# Stepwise mutation of a nanobody against a MutT/nudix family protein

The target was a MutT/nudix family protein from Symbiobacterium thermophilum.

Target sequence: MTPPDEPALRETRIGAYGICICDDRILVVRKAKGPYKGLYDLPGGGVEFGESPTETVAREFLEEAGVAVEVKELVGSFSLVSVFPADSGTHLVELHHLGFLYRVNLAAPAPIKEDPDGRDSLGSVWLPLRDASPDKLSPLAREGLQCISSQGSGISLRRRAQ

Starting nanobody, numbered sequentially along the chain: QVQLVESGGGLVQAGGSLRLSCAASESISNDFMLGWFRQAPGPEREFVATIMWIGGDTYYRNSVKGRFTISRDNAKNTVYLQMNNMKPEDTAVYYCAAYNPVYPSENPKLSYWGQGTQVTVSS

The predicted pose of the binder on its target:
Amino acid sequence: MTPPDEPALRETRIGAYGICICDDRILVVRKAKGPYKGLYDLPGGGVEFGESPTETVAREFLEEAGVAVEVKELVGSFSLVSVFPADSGTHLVELHHLGFLYRVNLAAPAPIKEDPDGRDSLGSVWLPLRDASPDKLSPLAREGLQCISSQGSGISLRRRAQ
Amino acid sequence: QVQLVESGGGLVQAGGSLRLSCAASESISNDFMLGWFRQAPGPEREFVATIMWIGGDTYYRNSVKGRFTISRDNAKNTVYLQMNNMKPEDTAVYYCAAYNPVYPSENPKLSYWGQGTQVTVSS
């Protein structure tokens, strides 16, 4: 016998994210809060009203990493449900996160936005691909790298989407 | 199917301690979260504490921080909740759960729940 289901806040969010690889490093951002705090995520975010997904990616790279990008081909889509404790500590949240994954290139060589004080909620880093193990990556970043690996990029991760 | 069995519930005086155990029937995937939820009379079950299987990060409801500690013993497929300085408002049925925190939307949510164990804190 299973107990009654817990109440859950169910939400759907549509996002767009970019995979920017240069010199065997991937441009990622650190999660400052939420269920994936401390993990590396792809730059990107929610698609705003009236925005195309490619405009979302370009905007978010500038905001989160401080760099202008050329958004290239769509490399995949994702549809994930994340289950995490609400900030109130009273129930679980079910977030259905779906969206688009693009390959992106830097528009020009540029330094990325980092948090030199160590207290900024967001910061970016060039993470060597050899160091991009699943335990360091958000679920979305794992999905993105699997998309690249399945396209024969030569990148191999120990975990795959099922 | 993973089965979860809670033990360690009972009656305790305010200020006392109890330790709950939750034994899993088989190894739990590294991608699962394990945790404790509780239900006082009413329809809603509330989050108490969870631990990520990978990395071991812990999360607590605010009202139990500093009093309760969640831990695990991977060799015994067991998760524990040490409850100290208990208060009458901690009275509830406590449920152990294991669930996949992220899954492709085309897959079913996987969650396993124990039968529950009663904890009663008297004044």
């Amino acid at each position: 016998m299973t107990p009654p289901d817990e109440p859950a806040l169910r939400e759907t969010r549509i996002g767009a994210y970019g995979i920017c690889i240069c010199d065997d490093r991937i441009l990622v951002v650190r999660k400052a809060k939420g269920p994936y705090k401390g993990l590396y995520d792809l730059p990107g975010g929610g698609v705003e009203f009236g925005e195309s997904p490619t405009e979302t990616v370009a905007r978010e790279f500038l905001e989160e990493a401080g760099v202008a990008v050329e958004v290239k081909e769509l490399v995949g889509s994702f549809s994930l449900v994340s289950v995490f404790p609400a900030d109130s500590g009273t129930h679980l949240v079910e977030l259905h996160h779906l969206g688009f994954l693009y390959r992106v290139n830097l528009a020009a060589p540029a330094p990325i936005k980092e948090d030199p004080d160590g207290r900024d909620s967001l910061g970016s880093v060039w993470l060597p691909l050899r160091d991009a193990s699943p335990d360091k990556l958000s679920p979305l970043a794992r999905e993105g790298l699997q998309c690249i690996s399945s396209q024969g990029s030569g990148i191999s991760l120990r975990r795959r989407a099922q | 199917q993973v089965q979860l069995v809670e033990s360690g519930g009972g009656l305790v005086q305010a200020g006392g301690s109890l330790r709950l155990s939750c034994a899993a029937s088989e190894s739990i995937s590294n991608d699962f979260m394990l945790g404790w939820f509780r239900q006082a009379p009413g329809p809603e079950r509330e989050f108490v504490a969870t631990i990520m299987w990978i990395g071991g990060d812990t999360y607590y409801r605010n009202s139990v921080k500093g009093r309760f500690t969640i831990s695990r013993d991977n060799a015994k497929n067991t998760v524990y909740l040490q409850m100290n300085n208990m208060k009458p408002e901690d009275t509830a049925v406590y449920y152990c759960a294991a669930y996949n925190p992220v899954y492709p939307s085309e897959n079913p949510k996987l969650s396993y729940w124990g039968q529950g164990t009663q904890v009663t804190v008297s004044s």

All structures and binding effects described here came from computation rather than experiment.

## 1. G55N and V102T

G55N in CDR2 and V102T in CDR3 gave much higher predicted affinity, and this variant became the working design. G55 had made no stable contact, whereas N55 hydrogen-bonded to the target backbone at P35 and K37. T102, similar in shape to valine, stayed against target Y36, L80 and P139 while adding a hydrogen bond to S82. Nanobody D31 also gained a salt bridge with target R142. The added polar contacts probably helped, although neither mutation was tested alone.

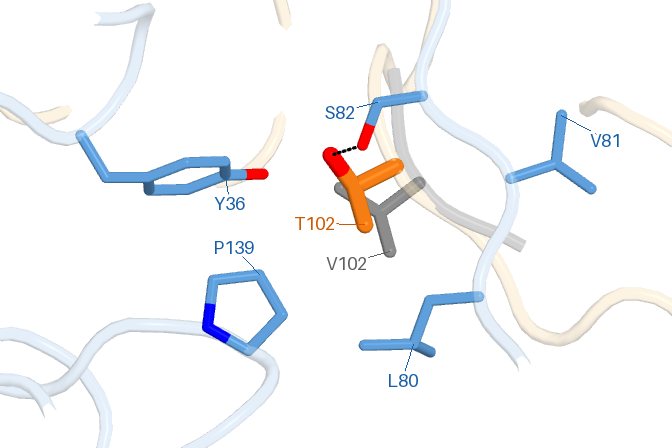
V102T is shown with the old side chain in gray, the new one in orange and target Y36, L80, S82 and P139 in blue. Throughout, dashed lines are the polar contacts of just the one model drawn; the text counts only contacts that most of the models share.

## 2. N55R and P101S

With N55R in CDR2 and P101S in CDR3, computed binding went down, and the pair was discarded. R55 kept the bonds to target P35 and K37 and also reached L39, while S101 preserved the backbone bond to target V83. The losses lay elsewhere, including the bond from nanobody R45 to target E6, so local contacts did not explain the decline.

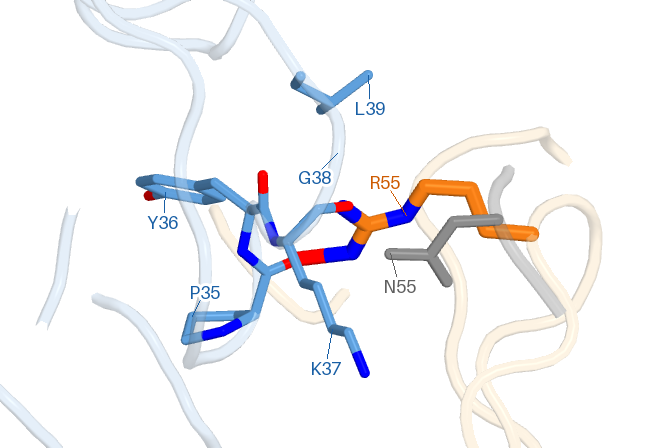
N55R is shown beside target P35, K37 and L39.

## 3. S105Q

The CDR3 mutation S105Q left predicted affinity about the same and was not kept. Glutamine reproduced the serine's hydrogen bonds with target S79 and its contact with H96, suggesting that a longer polar side chain fitted here but added nothing.

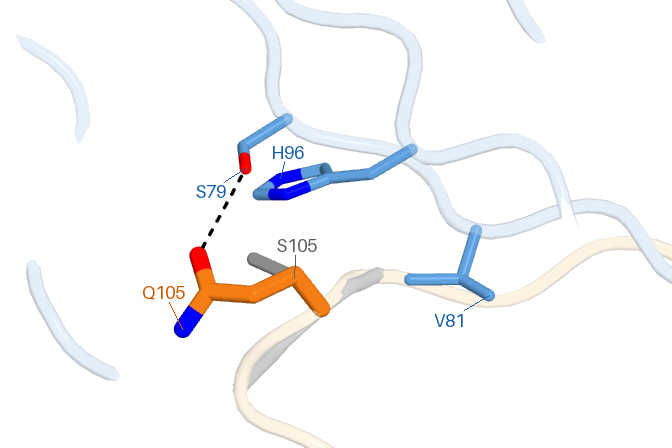
S105Q is shown with target S79, V81 and H96.

## 4. Y99I

Y99I in CDR3 scored level with the working design and was set aside. The tyrosine had only grazed target V83, and isoleucine made no lasting contact, so there was apparently little to lose.

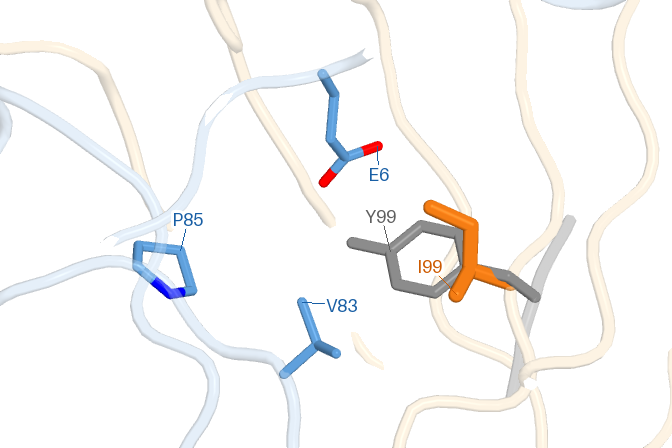
Y99I is shown near target E6, V83 and P85.

## 5. P101A

The predicted effect of P101A in CDR3 was positive, and it joined the working design. Alanine retained the proline's backbone hydrogen bond with target V83. New contacts appeared elsewhere: nanobody D31 bonded to target Y36, nanobody M33 met target F84, and nanobody R45 bonded to the target backbone at P4. Removing the constraint of the proline ring may have let the nanobody settle more closely.

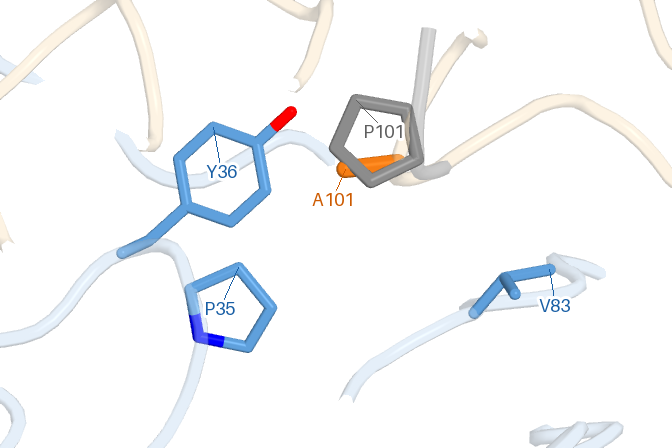
P101A is shown with target P35, Y36 and V83.

## 6. T102R and Y103V

The CDR3 pair T102R and Y103V scored far below the working design and was dropped. R102 still touched target L80 and P139 but lost Y36 and the hydrogen bond to S82, whereas V103 kept the tyrosine's contacts with target V81. The nanobody also shifted on the target. Arginine may have been too large for the threonine's site, but its effect could not be separated from that of Y103V.

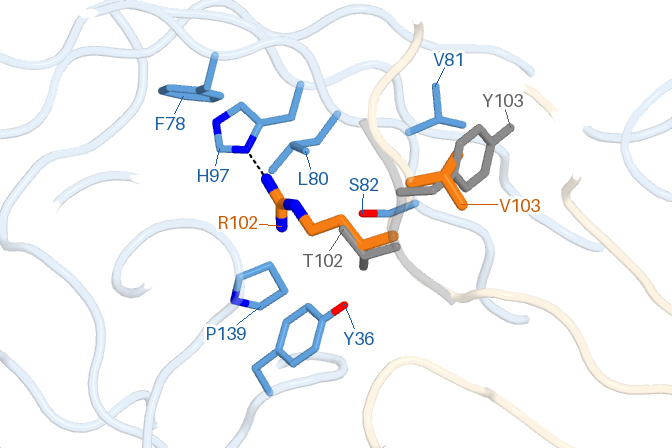
T102R and Y103V are shown among target Y36, L80, V81, S82 and P139.

## 7. M33W

Computed binding was essentially unchanged by M33W in CDR1, so methionine stayed. Tryptophan covered the same nonpolar target residues, P35, F84 and P85, and added a hydrogen bond to the V83 backbone. Nanobody F47 and N62 lost contact with target G89, which may have offset that addition.

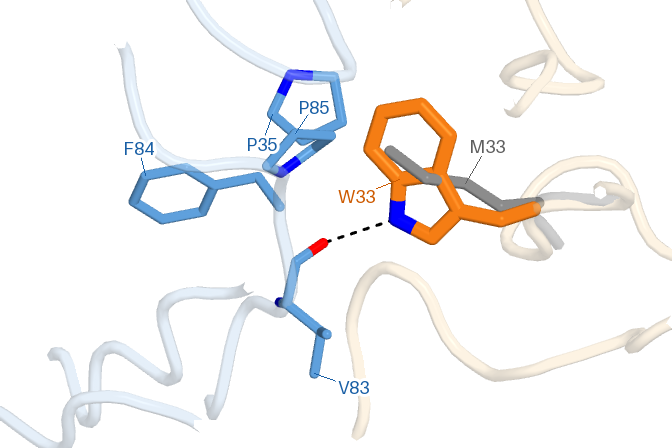
M33W is shown against target P35, V83, F84 and P85.

## 8. L110D

L110D in CDR3 had a neutral predicted effect and was not retained. Neither side chain engaged the target consistently, which probably explained why the new charge was tolerated.

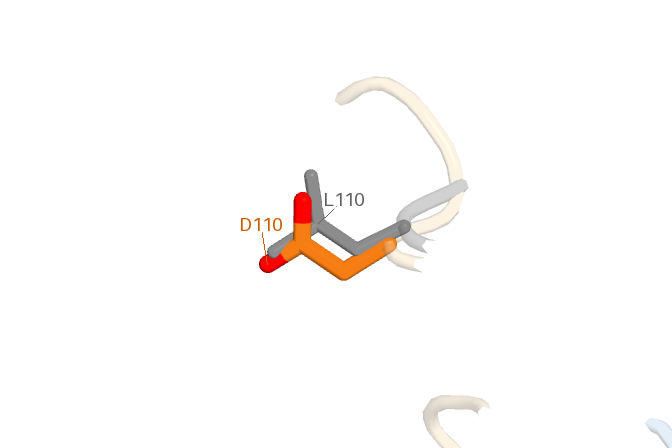
L110D is shown with no target residue close enough to be drawn.

## 9. Y103E

Predicted affinity was lower with Y103E in CDR3, and the tyrosine was kept. Glutamate maintained the backbone hydrogen bond to target V81 but no longer lay against that residue. This single mutation showed that the side chain mattered in the model, probably because an aromatic ring covers a nonpolar valine better than a carboxylate does.

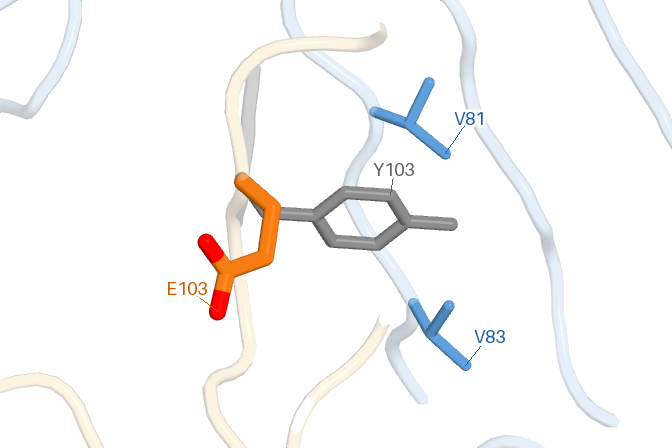
Y103E is shown beside target V81 and V83.

## 10. Y59F

Y59F in CDR2 scored about the same as the working design and was not adopted. Removing the hydroxyl eliminated a hydrogen bond to the target backbone at G34, while the ring remained against P85. That bond therefore seemed dispensable.

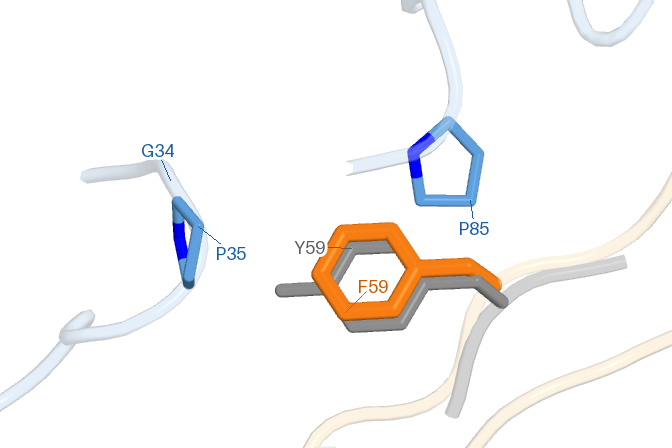
Y59F is shown with target G34, P35 and P85.

## 11. Y59N and Y103N

When Y59N in CDR2 was combined with Y103N in CDR3, computed binding went down sharply, and both were discarded. N59, like F59, retained contact with target P85 but lost the G34 bond. N103 lost both packing and backbone bonding with target V81 and only brushed S79 and L80. The nanobody moved, and its T102 took over the backbone bond to V81. Steps 9 and 10 made position 103 the likelier cause, although losing the ring at 59 could have contributed.

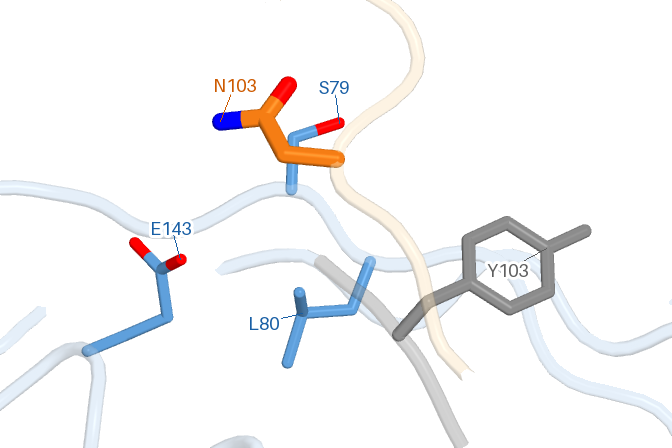
Y103N is shown near target S79, L80 and E143, with the old nanobody laid onto the new pose.

## 12. D31S and T102I

D31S in CDR1 together with T102I in CDR3 was expected to reduce affinity greatly, and neither was kept. S31 lost the aspartate's salt bridge with target R142 and its hydrogen bond to Y36. I102 touched target Y36 and F84 but gave up L80, P139 and the S82 bond. Each mutation removed a polar interaction, and either or both could have caused the drop.

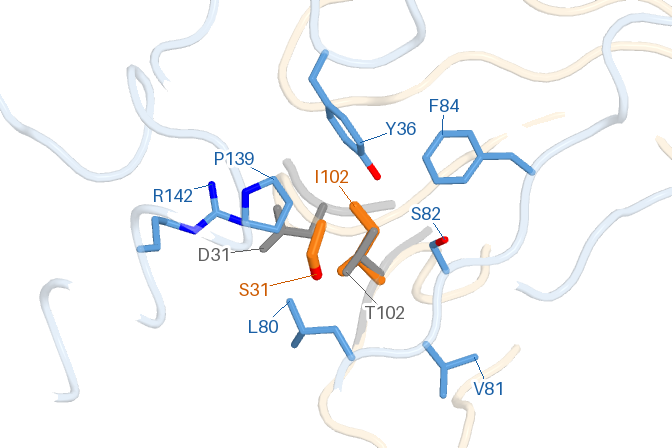
T102I and D31S are shown with target Y36, S82, F84, P139 and R142.

## 13. N55D and S105K

N55D in CDR2 and S105K in CDR3 had a strongly negative predicted effect and were dropped. D55 lost the bonds to the target backbone at P35 and K37, plausibly because aspartate lacks the amide's hydrogen-bond donor. K105 kept its backbone bond and packing with target S79 but lost the additional hydrogen bond there and the contact with H96. The share due to each mutation remained unresolved.

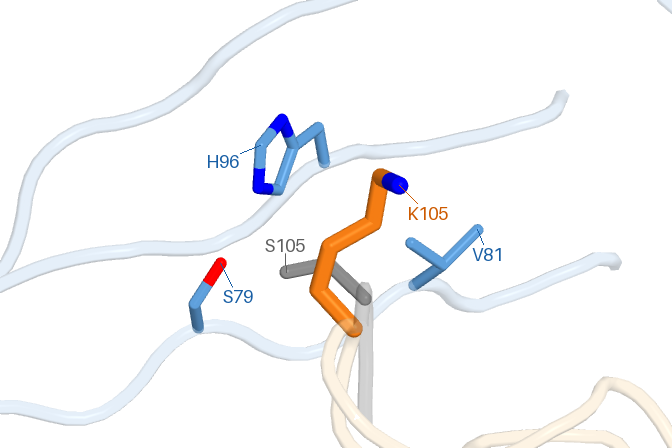
S105K is shown beside target S79, V81 and H96.

## 14. D57E

D57E in CDR2 made no appreciable difference to predicted affinity, and aspartate stayed. The longer glutamate still touched target K37 but no longer formed a salt bridge with it, suggesting that this charge pair contributed little.

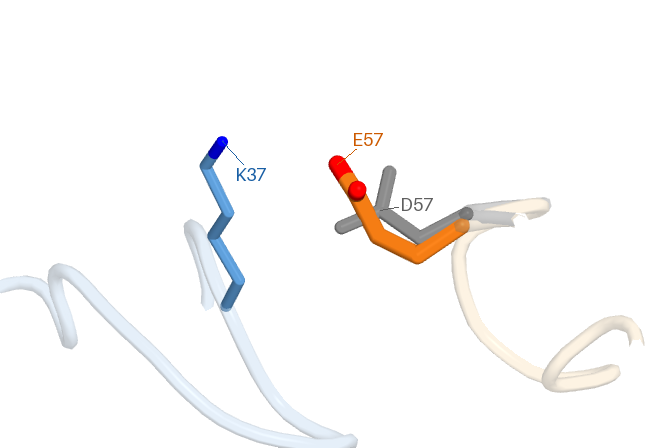
D57E is shown with target K37.

## 15. T102H and P104N

The CDR3 mutations T102H and P104N scored below the working design and were not carried forward. H102 hydrogen-bonded to target Y36 and stayed against P139 but lost L80 and the S82 bond. N104 made fuller contact with target L80 than proline had. Nanobody K109 gained a salt bridge with target E94 but also approached the like-charged R10. A poorer fit at 102 and the loss of proline's rigidity were both plausible causes.

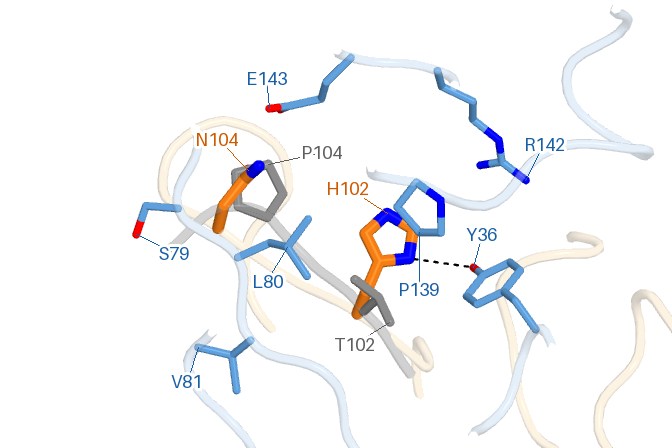
T102H and P104N are shown among target Y36, S79, L80 and P139.

## 16. D31E and N55Q

With D31E in CDR1 and N55Q in CDR2, predicted affinity was much lower, and the working design stood. Each side chain grew by one methylene group. E31 held the salt bridge with target R142 but lost the Y36 bond, and Q55 rested against target L39 instead of bonding to P35 and K37. Those backbone bonds may have required the amide at the distance that asparagine provided, though neither mutation was isolated.

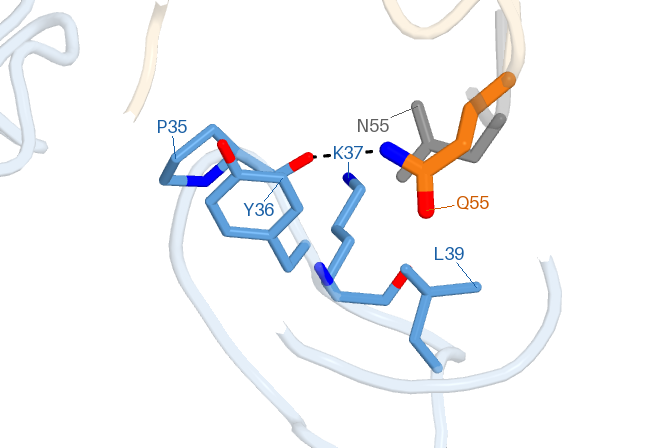
N55Q is shown with target P35, Y36, K37 and L39.

## 17. D31E and Y99W

Pairing D31E with the CDR3 mutation Y99W left computed binding roughly level, and the pair was not adopted. E31 again kept target R142 and lost Y36. W99 remained against target V83 and added a hydrogen bond to its backbone. This pointed to N55Q as the main liability in step 16, unless tryptophan masked a cost of D31E here.

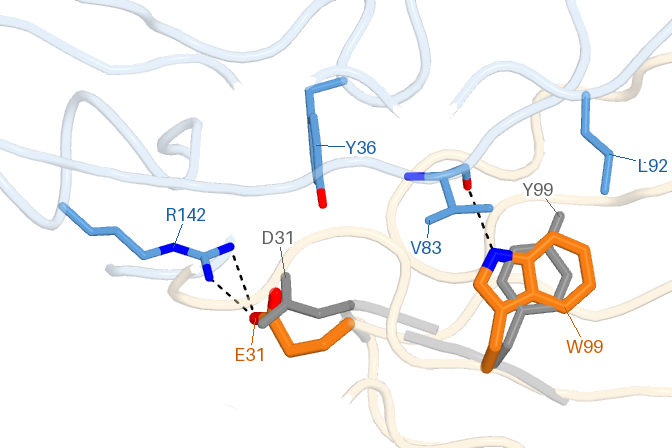
Y99W and D31E are shown with target Y36, V83, L92 and R142.

## 18. I54P and Y103S

I54P in CDR2 and Y103S in CDR3 scored far below the working design and were discarded. Proline lost the isoleucine's contacts with target Y36, L39 and D135. Serine, like glutamate in step 9, kept the backbone bond to target V81 without covering its side chain. The loss of nonpolar contact at both sites probably lay behind the decline, and proline may also have distorted CDR2.

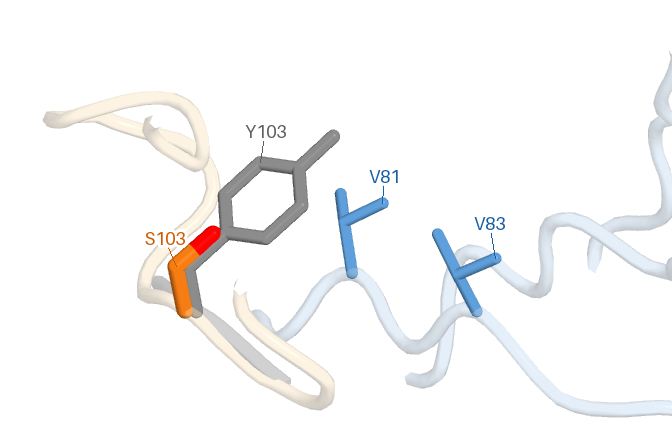
Y103S is shown beside target V81 and V83.

## Final design and target preferences

The best design came from step 5. It carried G55N, P101A and V102T, and its predicted affinity was much higher than that of the starting nanobody.

Final sequence: QVQLVESGGGLVQAGGSLRLSCAASESISNDFMLGWFRQAPGPEREFVATIMWINGDTYYRNSVKGRFTISRDNAKNTVYLQMNNMKPEDTAVYYCAAYNATYPSENPKLSYWGQGTQVTVSS

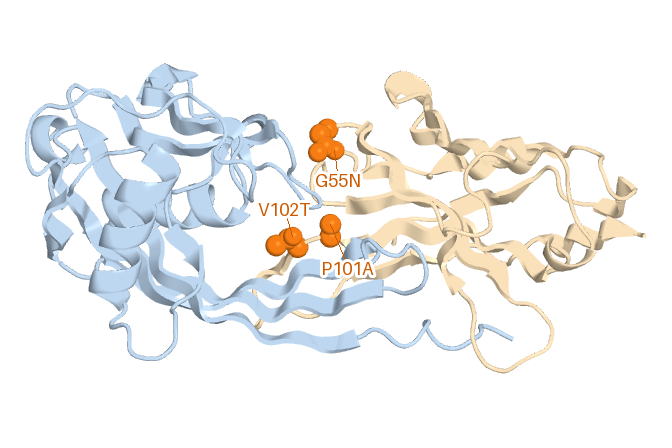
The final complex is shown with the target in pale blue, the nanobody in pale orange and the side chains that differ from the start as orange spheres.

The predictions favored a CDR3 whose backbone at positions 101, 103 and 105 paired with the target strand at V83, V81 and S79. Alanine was preferred to proline at 101. Position 102 appeared to suit threonine, which fitted against target Y36, L80 and P139 while bonding to S82. At 103, tyrosine covered target V81, and every variant that replaced it had lower predicted affinity.

Outside CDR3, the favored design used the N55 amide to bond to the target backbone at P35 and K37, an acid at 31 to pair with target R142, and nonpolar side chains at 33 and 54 to cover the target surface around P35, Y36 and F84. The evidence for nanobody positions 31, 54, 55 and 102 came only from paired mutations and was correspondingly less certain.

Within that limit, the predictions argued against larger side chains at 102, small or charged ones at 103, replacing N55 even with close analogues, removing the charge at 31, and placing proline at 54. M33W, D57E, Y59F, Y99I, S105Q and L110D were tolerated but brought no computed gain.